The target is a YkgJ family cysteine cluster protein from Methanocalculus.

Target sequence: MAFECNQCGDCCSHLGLVHRIIQDLGDHRYVVRNEYTGERTTVTVAPGMLSLFNDRRTLVDRPEACPFFRFARENGKGYCCVHATRPEICRDYGCWRILILDRDGRRVGRIMASRHLASEDSDLLRLFREEMALHAELSDSEWDRVIIRMVHAAGYRVCR

Starting minibinder: NLRHVNIEGLLKAESRRLGQALLRESQRIAERLSGGDQILAMFGIRALRKRLANVSAMSPEERQENLRRIKDLYLRVFRKQ

Backbone model:
């Protein structure tokens, strides 16, 4: 299954430490510098995102958030206001390599390339925490097999 | 762990082998982080790879500046107190 952003905002809420606006080009266009690599990207706030982009609440609540990131008030979802023109590092970032679903098919967790579990499911978090130390030395292939078996045995489903 | 990586040695060396050791240690550090710290570490690892991949095309002066930036990035992202 191809990567699809869950719009939870976990990553984008911290990327203000990576992305800095260094130039305003007018017409809702900006030059953004990646402070880790020095790379510069010209980005455009999509016309349909202008109202949301002008709402600064997200930046007040999350001072480390990417300057183009906003939570929408009406649905609580996170949006990148420059998604179509976003920097390369954001285009290439996949926040999961294993997607975990409950028995009803609802997304309840994801395992990132770093073996980190992102979840709000307390049972899944407990299960994962109890098993992590036991398997730290496995190769990624072996680790994935063990973890998939573990979450299946606990009644979850897995998409890769 | 941070003691495994000699930051001052990085300023004196531009070897591919030392760069690979740095990336391995950064990966191990990131695996033990959580939340926002782990996310920033993941982006930091990608940035380190990019800076290390370009070293062979640089002049000596560019290499020295690049190694200084690698040290600063490593300290900011991976040496967390």
């Amino acid at each position: 299954m191809a990567f699809e952003c869950n719009q939870c905002g976990d990553c984008c809420s911290h990327l203000g430490l990576v992305h800095r606006i260094i130039q305003d080009l007018g017409d809702h266009r900006y030059v953004v510098r990646n402070e880790y690599t020095g790379e510069r990207t010209t980005v455009t706030v999509a016309p349909g995102m202008l109202s949301l982009f002008n709402d600064r609440r997200t930046l007040v609540d999350r001072p480390e958030a990417c300057p183009f990131f906003r939570f929408a008030r009406e649905n609580g979802k996170g949006y990148c206001c420059v998604h179509a023109t976003r920097p390369e590092i954001c285009r290439d970032y996949g926040c999961w390599r294993i997607l975990i679903l409950d028995r009803d098919g609802r997304r309840v967790g994801r395992i990132m390339a770093s073996r980190h579990l992102a979840s709000e499911d307390s049972d899944l978090l407990r299960l994962f925490r109890e098993e992590m130390a036991l398997h730290a030395e496995l190769s990624d292939s072996e680790w994935d097999r063990v973890i998939i078996r573990m979450v299946h045995a606990a009644g979850y489903r897995v998409c890769r | 762990n941070l003691r495994h990586v000699n930051i001052e040695g990085l300023l004196k060396a531009e070897s591919r082998r030392l760069g690979q050791a740095l990336l391995r240690e950064s990966q191990r550090i990131a695996e033990r982080l959580s939340g926002g710290d782990q996310i920033l570490a993941m982006f930091g690892i990608r940035a380190l790879r990019k800076r290390l991949a370009n070293v062979s095309a640089m002049s000596p002066e560019e290499r020295q500046e690049n190694l200084r930036r690698i040290k600063d990035l490593y300290l900011r992202v991976f040496r967390k107190q």

All structures and binding effects described here are computed; none is measured.

## Mutant 1: position 51

The substitution is arginine 51 to lysine, in the binder's second helix, where the arginine hydrogen-bonds to the backbone of target Thr37. It is expected to leave affinity about intact. Lys51 only grazes target Tyr36 and Thr37, so the hydrogen bond seems dispensable in this pose. The starting design remains the incumbent, the best so far and the parent of each mutant until displaced.

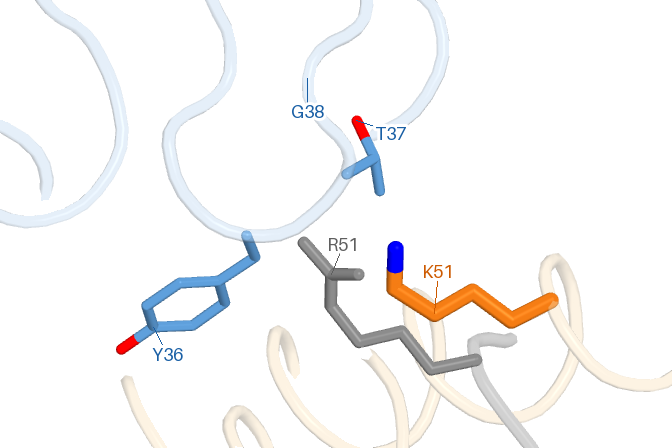
Arginine 51 to lysine beside target Tyr36, Thr37 and Gly38, with the old side chain gray, the new orange and target residues blue. Only one of the repeated predictions is pictured each time, with dashes for its possible hydrogen bonds; the description keeps to bonds found in a majority of the models.

## Mutant 2: position 73

Binder Leu73, in the third helix, rests against target Tyr36. With leucine 73 to tyrosine, the binder is predicted to grip the target worse. No reliable pose emerges, but the larger ring may crowd its neighbor.

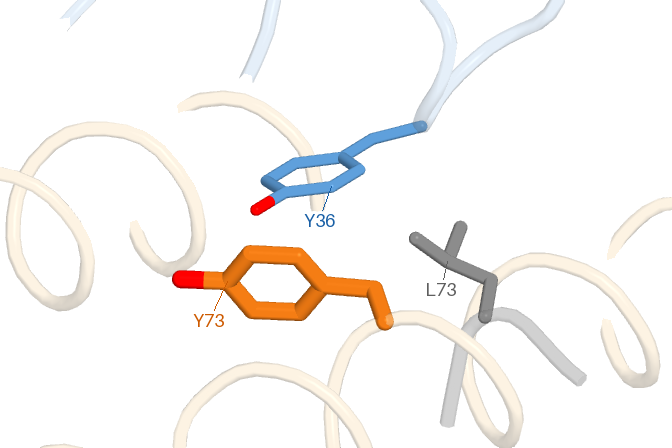
Leucine 73 to tyrosine beside target Tyr36.

## Mutant 3: positions 43 and 50

Phenylalanine 43 to leucine accompanies lysine 50 to arginine. The phenylalanine lies among target Leu15, Tyr36, Ile89 and Tyr93, while the lysine forms salt bridges with target Glu39 and Glu88. Predicted binding worsens. The new contacts are uncertain; leucine may underfill the hydrophobic patch, though either substitution could be responsible.

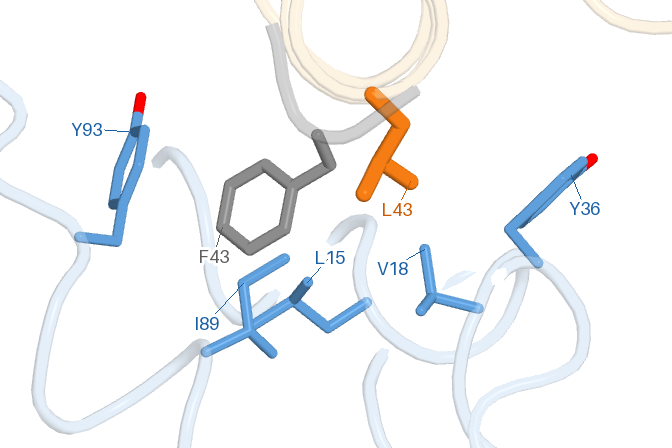
Phenylalanine 43 to leucine among target Leu15, Tyr36, Ile89 and Tyr93.

## Mutant 4: position 40

Leucine 40 to proline replaces a second-helix side chain that touches target Leu17. Computed affinity falls far below the incumbent's. The model cannot place this mutant confidently. Proline, which is shorter and lacks an amide hydrogen, may sacrifice packing or strain the helix.

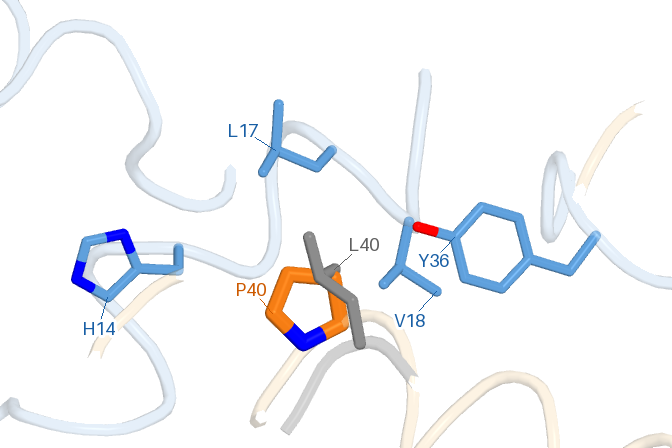
Leucine 40 to proline near target His14, Leu17 and Val18.

## Mutant 5: position 47

Binder Ala47 sits against target Tyr36. Under alanine 47 to tyrosine, predicted affinity goes down. The pose is uncertain, but a site that suits a methyl group plausibly lacks room for a ring.

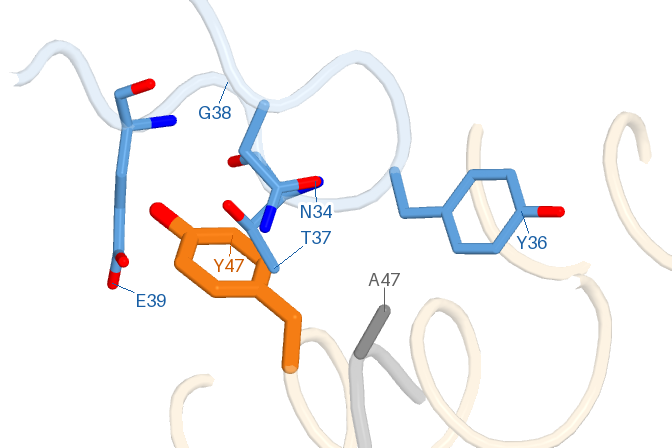
Alanine 47 to tyrosine, laid onto the incumbent's pose near target Tyr36 and Thr37.

## Mutant 6: positions 36 and 39

Glycine 36 to valine comes with isoleucine 39 to serine. The glycine brushes target His14, and the isoleucine covers target Asp10, Cys11 and His14. The pair is expected to lower affinity sharply. Without a dependable pose, crowding by valine and loss of isoleucine's nonpolar surface both remain possible explanations.

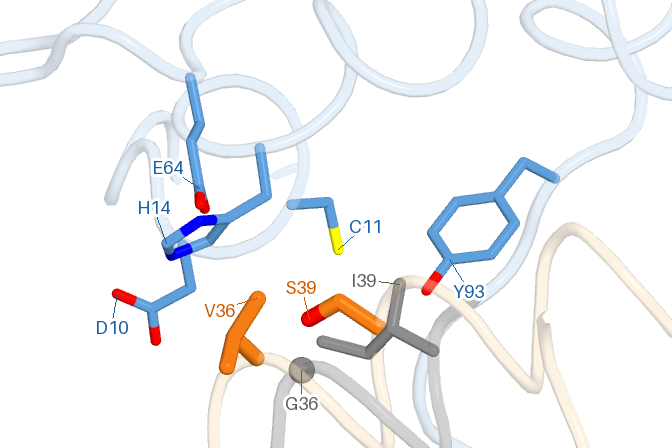
Glycine 36 to valine and isoleucine 39 to serine near target Asp10, Cys11 and His14.

## Mutant 7: positions 36 and 51

Binder Gly36 lies just within reach of target His14, and binder Arg51 bonds to the backbone of target Thr37. With glycine 36 to histidine and arginine 51 to tyrosine, the modelled grip weakens. Neither ring is placed reliably, and their effects cannot be separated.

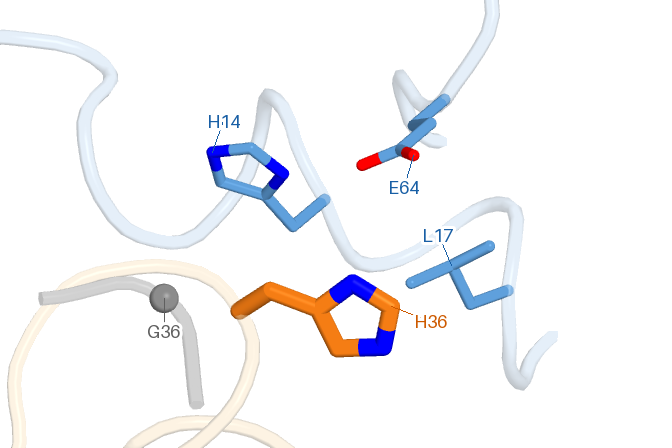
Glycine 36 to histidine near target His14, Leu17 and Glu64.

## Mutant 8: position 40

Leucine 40 to arginine puts a charge on the side chain that meets target Leu17. Predicted binding improves, and this mutant becomes the incumbent. Arg40 packs against target Leu17 and Val18, hydrogen-bonds to the backbone of target His14 and forms a salt bridge with target Glu64. Its aliphatic stem apparently does leucine's job while its guanidinium tip reaches polar partners.

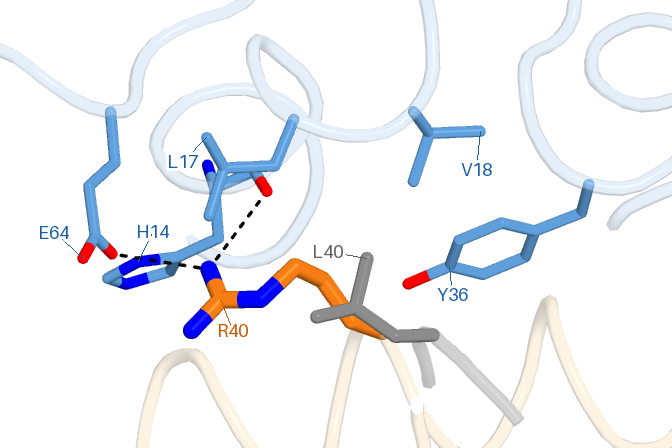
Leucine 40 to arginine among target His14, Leu17, Val18 and Glu64.

## Mutant 9: position 47

Alanine 47 to tyrosine recurs, now alongside binder Arg40, replacing the methyl group that touches target Tyr36. Computed affinity decreases relative to the incumbent. Tyr47 meets target Thr37 and Ile89 instead. Binder Phe43 loses target Tyr36, and binder Lys50 trades target Glu39 for Asp92, suggesting that the bulk forces an unfavorable rearrangement.

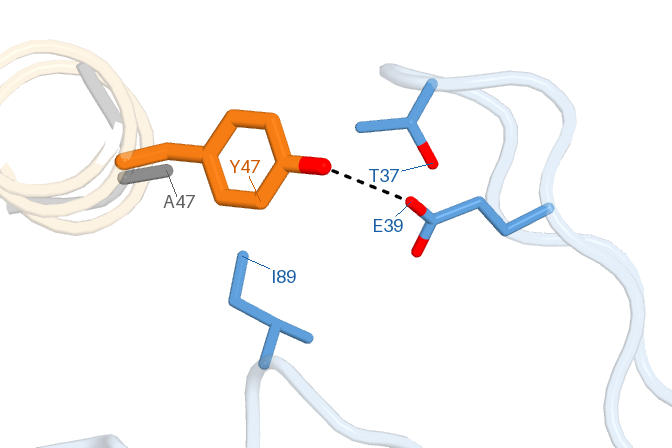
Alanine 47 to tyrosine near target Thr37, Glu39 and Ile89, with the old binder laid onto the new pose.

## Mutant 10: position 76

Binder Arg76, in the third helix, hydrogen-bonds to the backbone of target Glu35. Under arginine 76 to glutamate, predicted affinity goes up, and the substitution is carried forward. Glu76 finds no persistent partner in this model, so the contacts do not explain the gain.

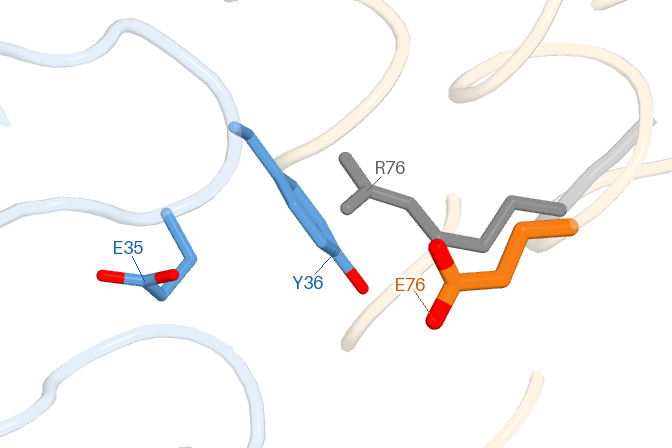
Arginine 76 to glutamate beside target Glu35 and Tyr36.

## Mutant 11: positions 11 and 46

Leucine 11 to serine accompanies arginine 46 to phenylalanine. The leucine, in a binder loop, has no lasting target contact; the arginine lies against target Ile89 and Asp92, forming a salt bridge with the latter. Together the substitutions are expected to raise affinity, and both enter the incumbent.

Ser11 also lacks a steady partner, while Phe46 packs against target Ile89, Asp92 and Tyr93. The pose shifts: binder Phe43 exchanges target Tyr36 for Val18, and the backbone of binder Arg40 bonds to target Tyr36. Aromatic packing may outweigh the lost salt bridge, but neither substitution is tested alone.

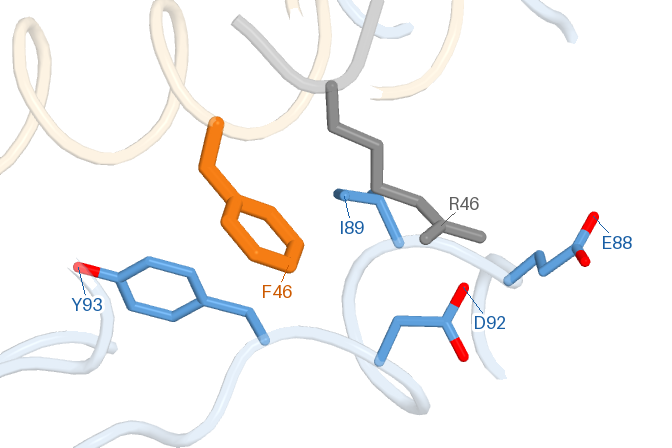
Arginine 46 to phenylalanine beside target Ile89, Asp92 and Tyr93.

## Mutant 12: position 39

Binder Ile39 now touches target Cys11 and His14. With isoleucine 39 to tyrosine, the predicted grip is about the same, and the incumbent stays. Tyr39 keeps both contacts and adds target Asp10, so the site appears to accept extra bulk without rewarding it.

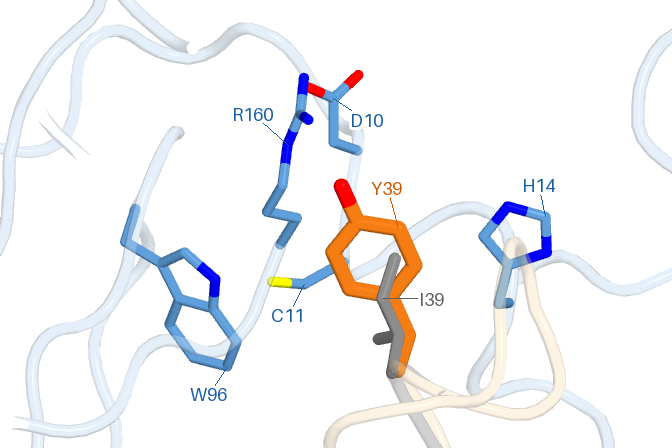
Isoleucine 39 to tyrosine near target Asp10, Cys11 and His14, with the old binder laid onto the new pose.

## Mutant 13: position 51

Arginine 51 to leucine removes a side chain that now leans on target Thr37 and forms a salt bridge with target Glu39. Predicted binding worsens greatly. Leu51 holds no steady contact, the binder shifts, and its Leu48 leaves target Tyr36 and Thr37. Since lysine is tolerated in the starting design, reach and positive charge probably matter here.

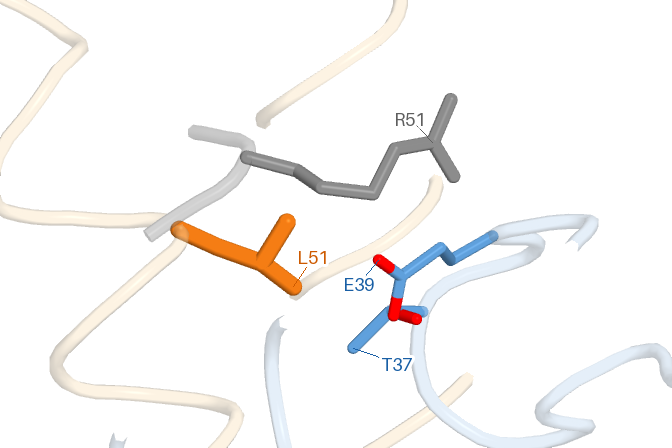
Arginine 51 to leucine beside target Thr37 and Glu39.

## Mutant 14: position 43

Phenylalanine 43 to leucine, this time alone, replaces a ring nestled among target Leu15, Val18, His19, Ile89 and Tyr93. Computed affinity drops steeply relative to the incumbent. Leu43 retains only target Ile89 and Tyr93, and the pose moves. The ring seems to span a pocket that leucine cannot fill.

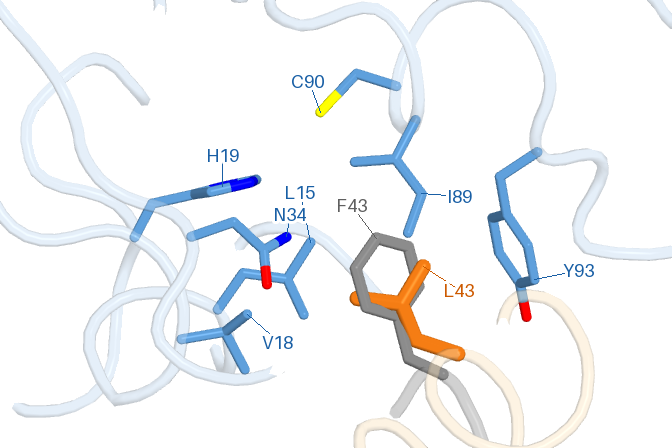
Phenylalanine 43 to leucine among target Leu15, Val18, His19, Ile89 and Tyr93.

## Mutant 15: positions 40 and 46

Arginine 40 to proline joins phenylalanine 46 to methionine. The arginine engages target His14, Leu17, Val18, Tyr36 and Glu64, and the phenylalanine covers target Ile89, Asp92 and Tyr93. Under the pair, predicted affinity goes down sharply. In a shifted pose, Met46 keeps the ring's partners, whereas Pro40 merely touches target His14 and Leu17. Proline is the likelier cause, given mutant 4, though methionine may contribute.

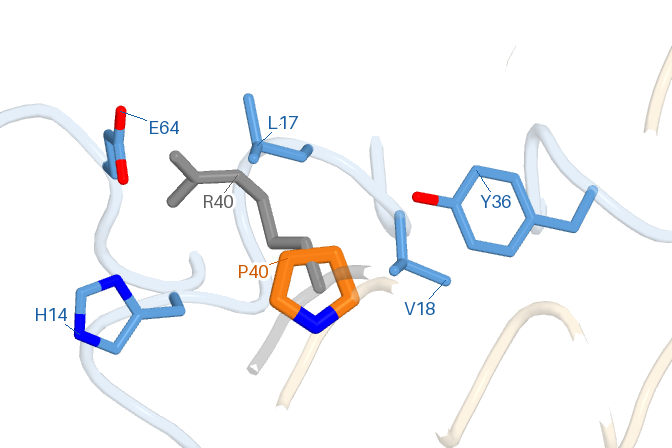
Arginine 40 to proline near target His14, Leu17 and Glu64.

## Mutant 16: position 40

Arginine 40 to asparagine shortens the side chain that runs past target Leu17 and Val18 to His14 and Glu64. It is expected to lower affinity greatly. Asn40 still touches target Leu17 and Val18, but the hydrogen bonds and salt bridge vanish. Polarity without length or charge appears insufficient.

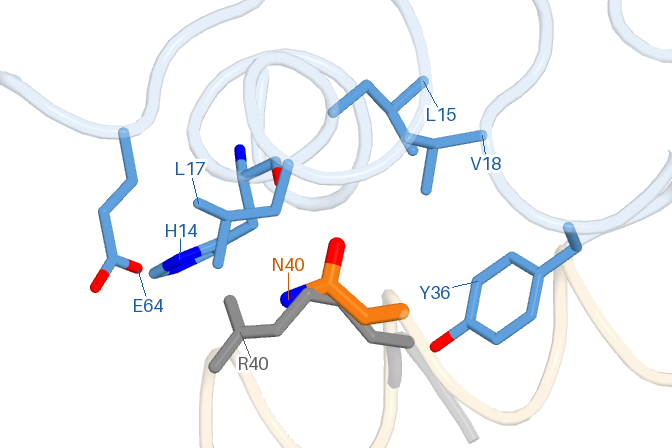
Arginine 40 to asparagine among target His14, Leu17, Val18 and Glu64.

## Mutant 17: positions 39 and 50

Binder Ile39 contacts target Cys11 and His14, and binder Lys50 pairs with target Asp92. With isoleucine 39 to valine and lysine 50 to alanine, the binder is predicted to grip worse. Val39 keeps both neighbors and adds target Leu15, while Ala50 falls out of contact. The lost salt bridge is a plausible cause, though it is not isolated and contacts change elsewhere too.

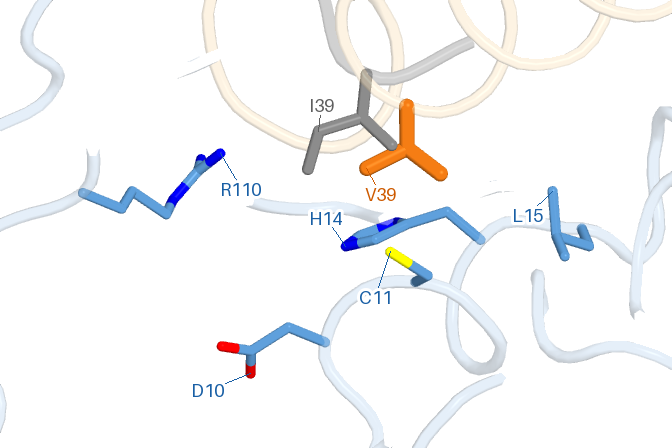
Isoleucine 39 to valine near target Cys11, His14 and Leu15.

## Mutant 18: positions 42 and 69

Methionine 42 to glutamine comes with arginine 69 to histidine. The methionine skims target Tyr93; the arginine, in the third helix, hydrogen-bonds to the backbone of target Glu35, Tyr36 and Thr37. Predicted binding worsens. As the pose shifts, Gln42 touches target Met112 and bonds to target Ala113 and Ser114, but His69 disengages. The new bonds may not repay those lost, although each substitution's share is unknown.

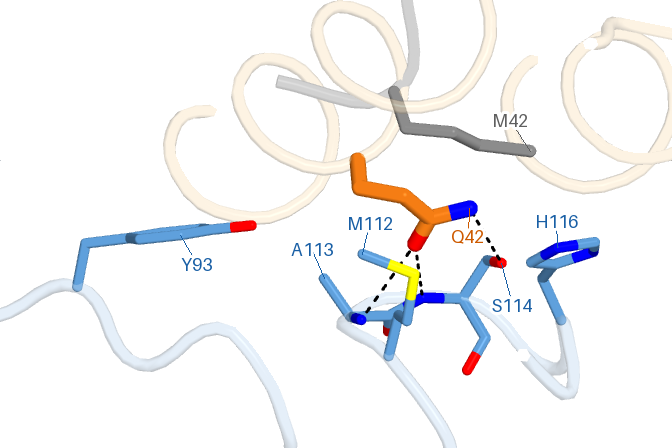
Methionine 42 to glutamine near target Tyr93, Met112, Ala113 and Ser114.

## What the target asks of a binder

The best design is mutant 11, predicted to bind far better than the start and modelled with a confident interface. It carries leucine 11 to serine, leucine 40 to arginine, arginine 46 to phenylalanine and arginine 76 to glutamate.

Final sequence: NLRHVNIEGLSKAESRRLGQALLRESQRIAERLSGGDQIRAMFGIFALRKRLANVSAMSPEERQENLRRIKDLYLEVFRKQ

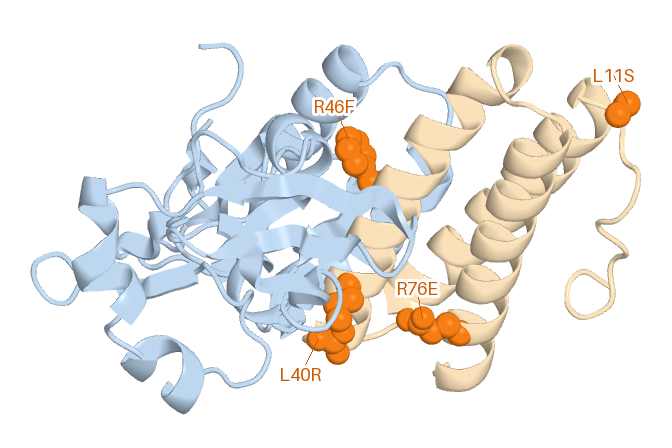
The final complex, with the target pale blue, the binder pale orange and side chains that differ from the start as orange spheres.

The predictions favor an interface carried by the binder's second helix, with an aromatic center and long cationic side chains around it. Binder Phe43 fills the pocket lined by target Leu15, Val18, His19, Ile89 and Tyr93, with binder Phe46 alongside. Binder Arg40, Lys50 and Arg51 reach target Glu64, Asp92 and Glu39, respectively, and position 39 accepts isoleucine or tyrosine. Support for Phe46 and Lys50 comes only from paired substitutions.

The third helix holds the region around target Tyr36 through binder Arg69, Leu73 and Glu76, the last of which hydrogen-bonds to that tyrosine in the final model. In the binder, the predictions argue against proline or asparagine at 40, leucine at 43 or 51, and the bulk of tyrosine at 47 or 73.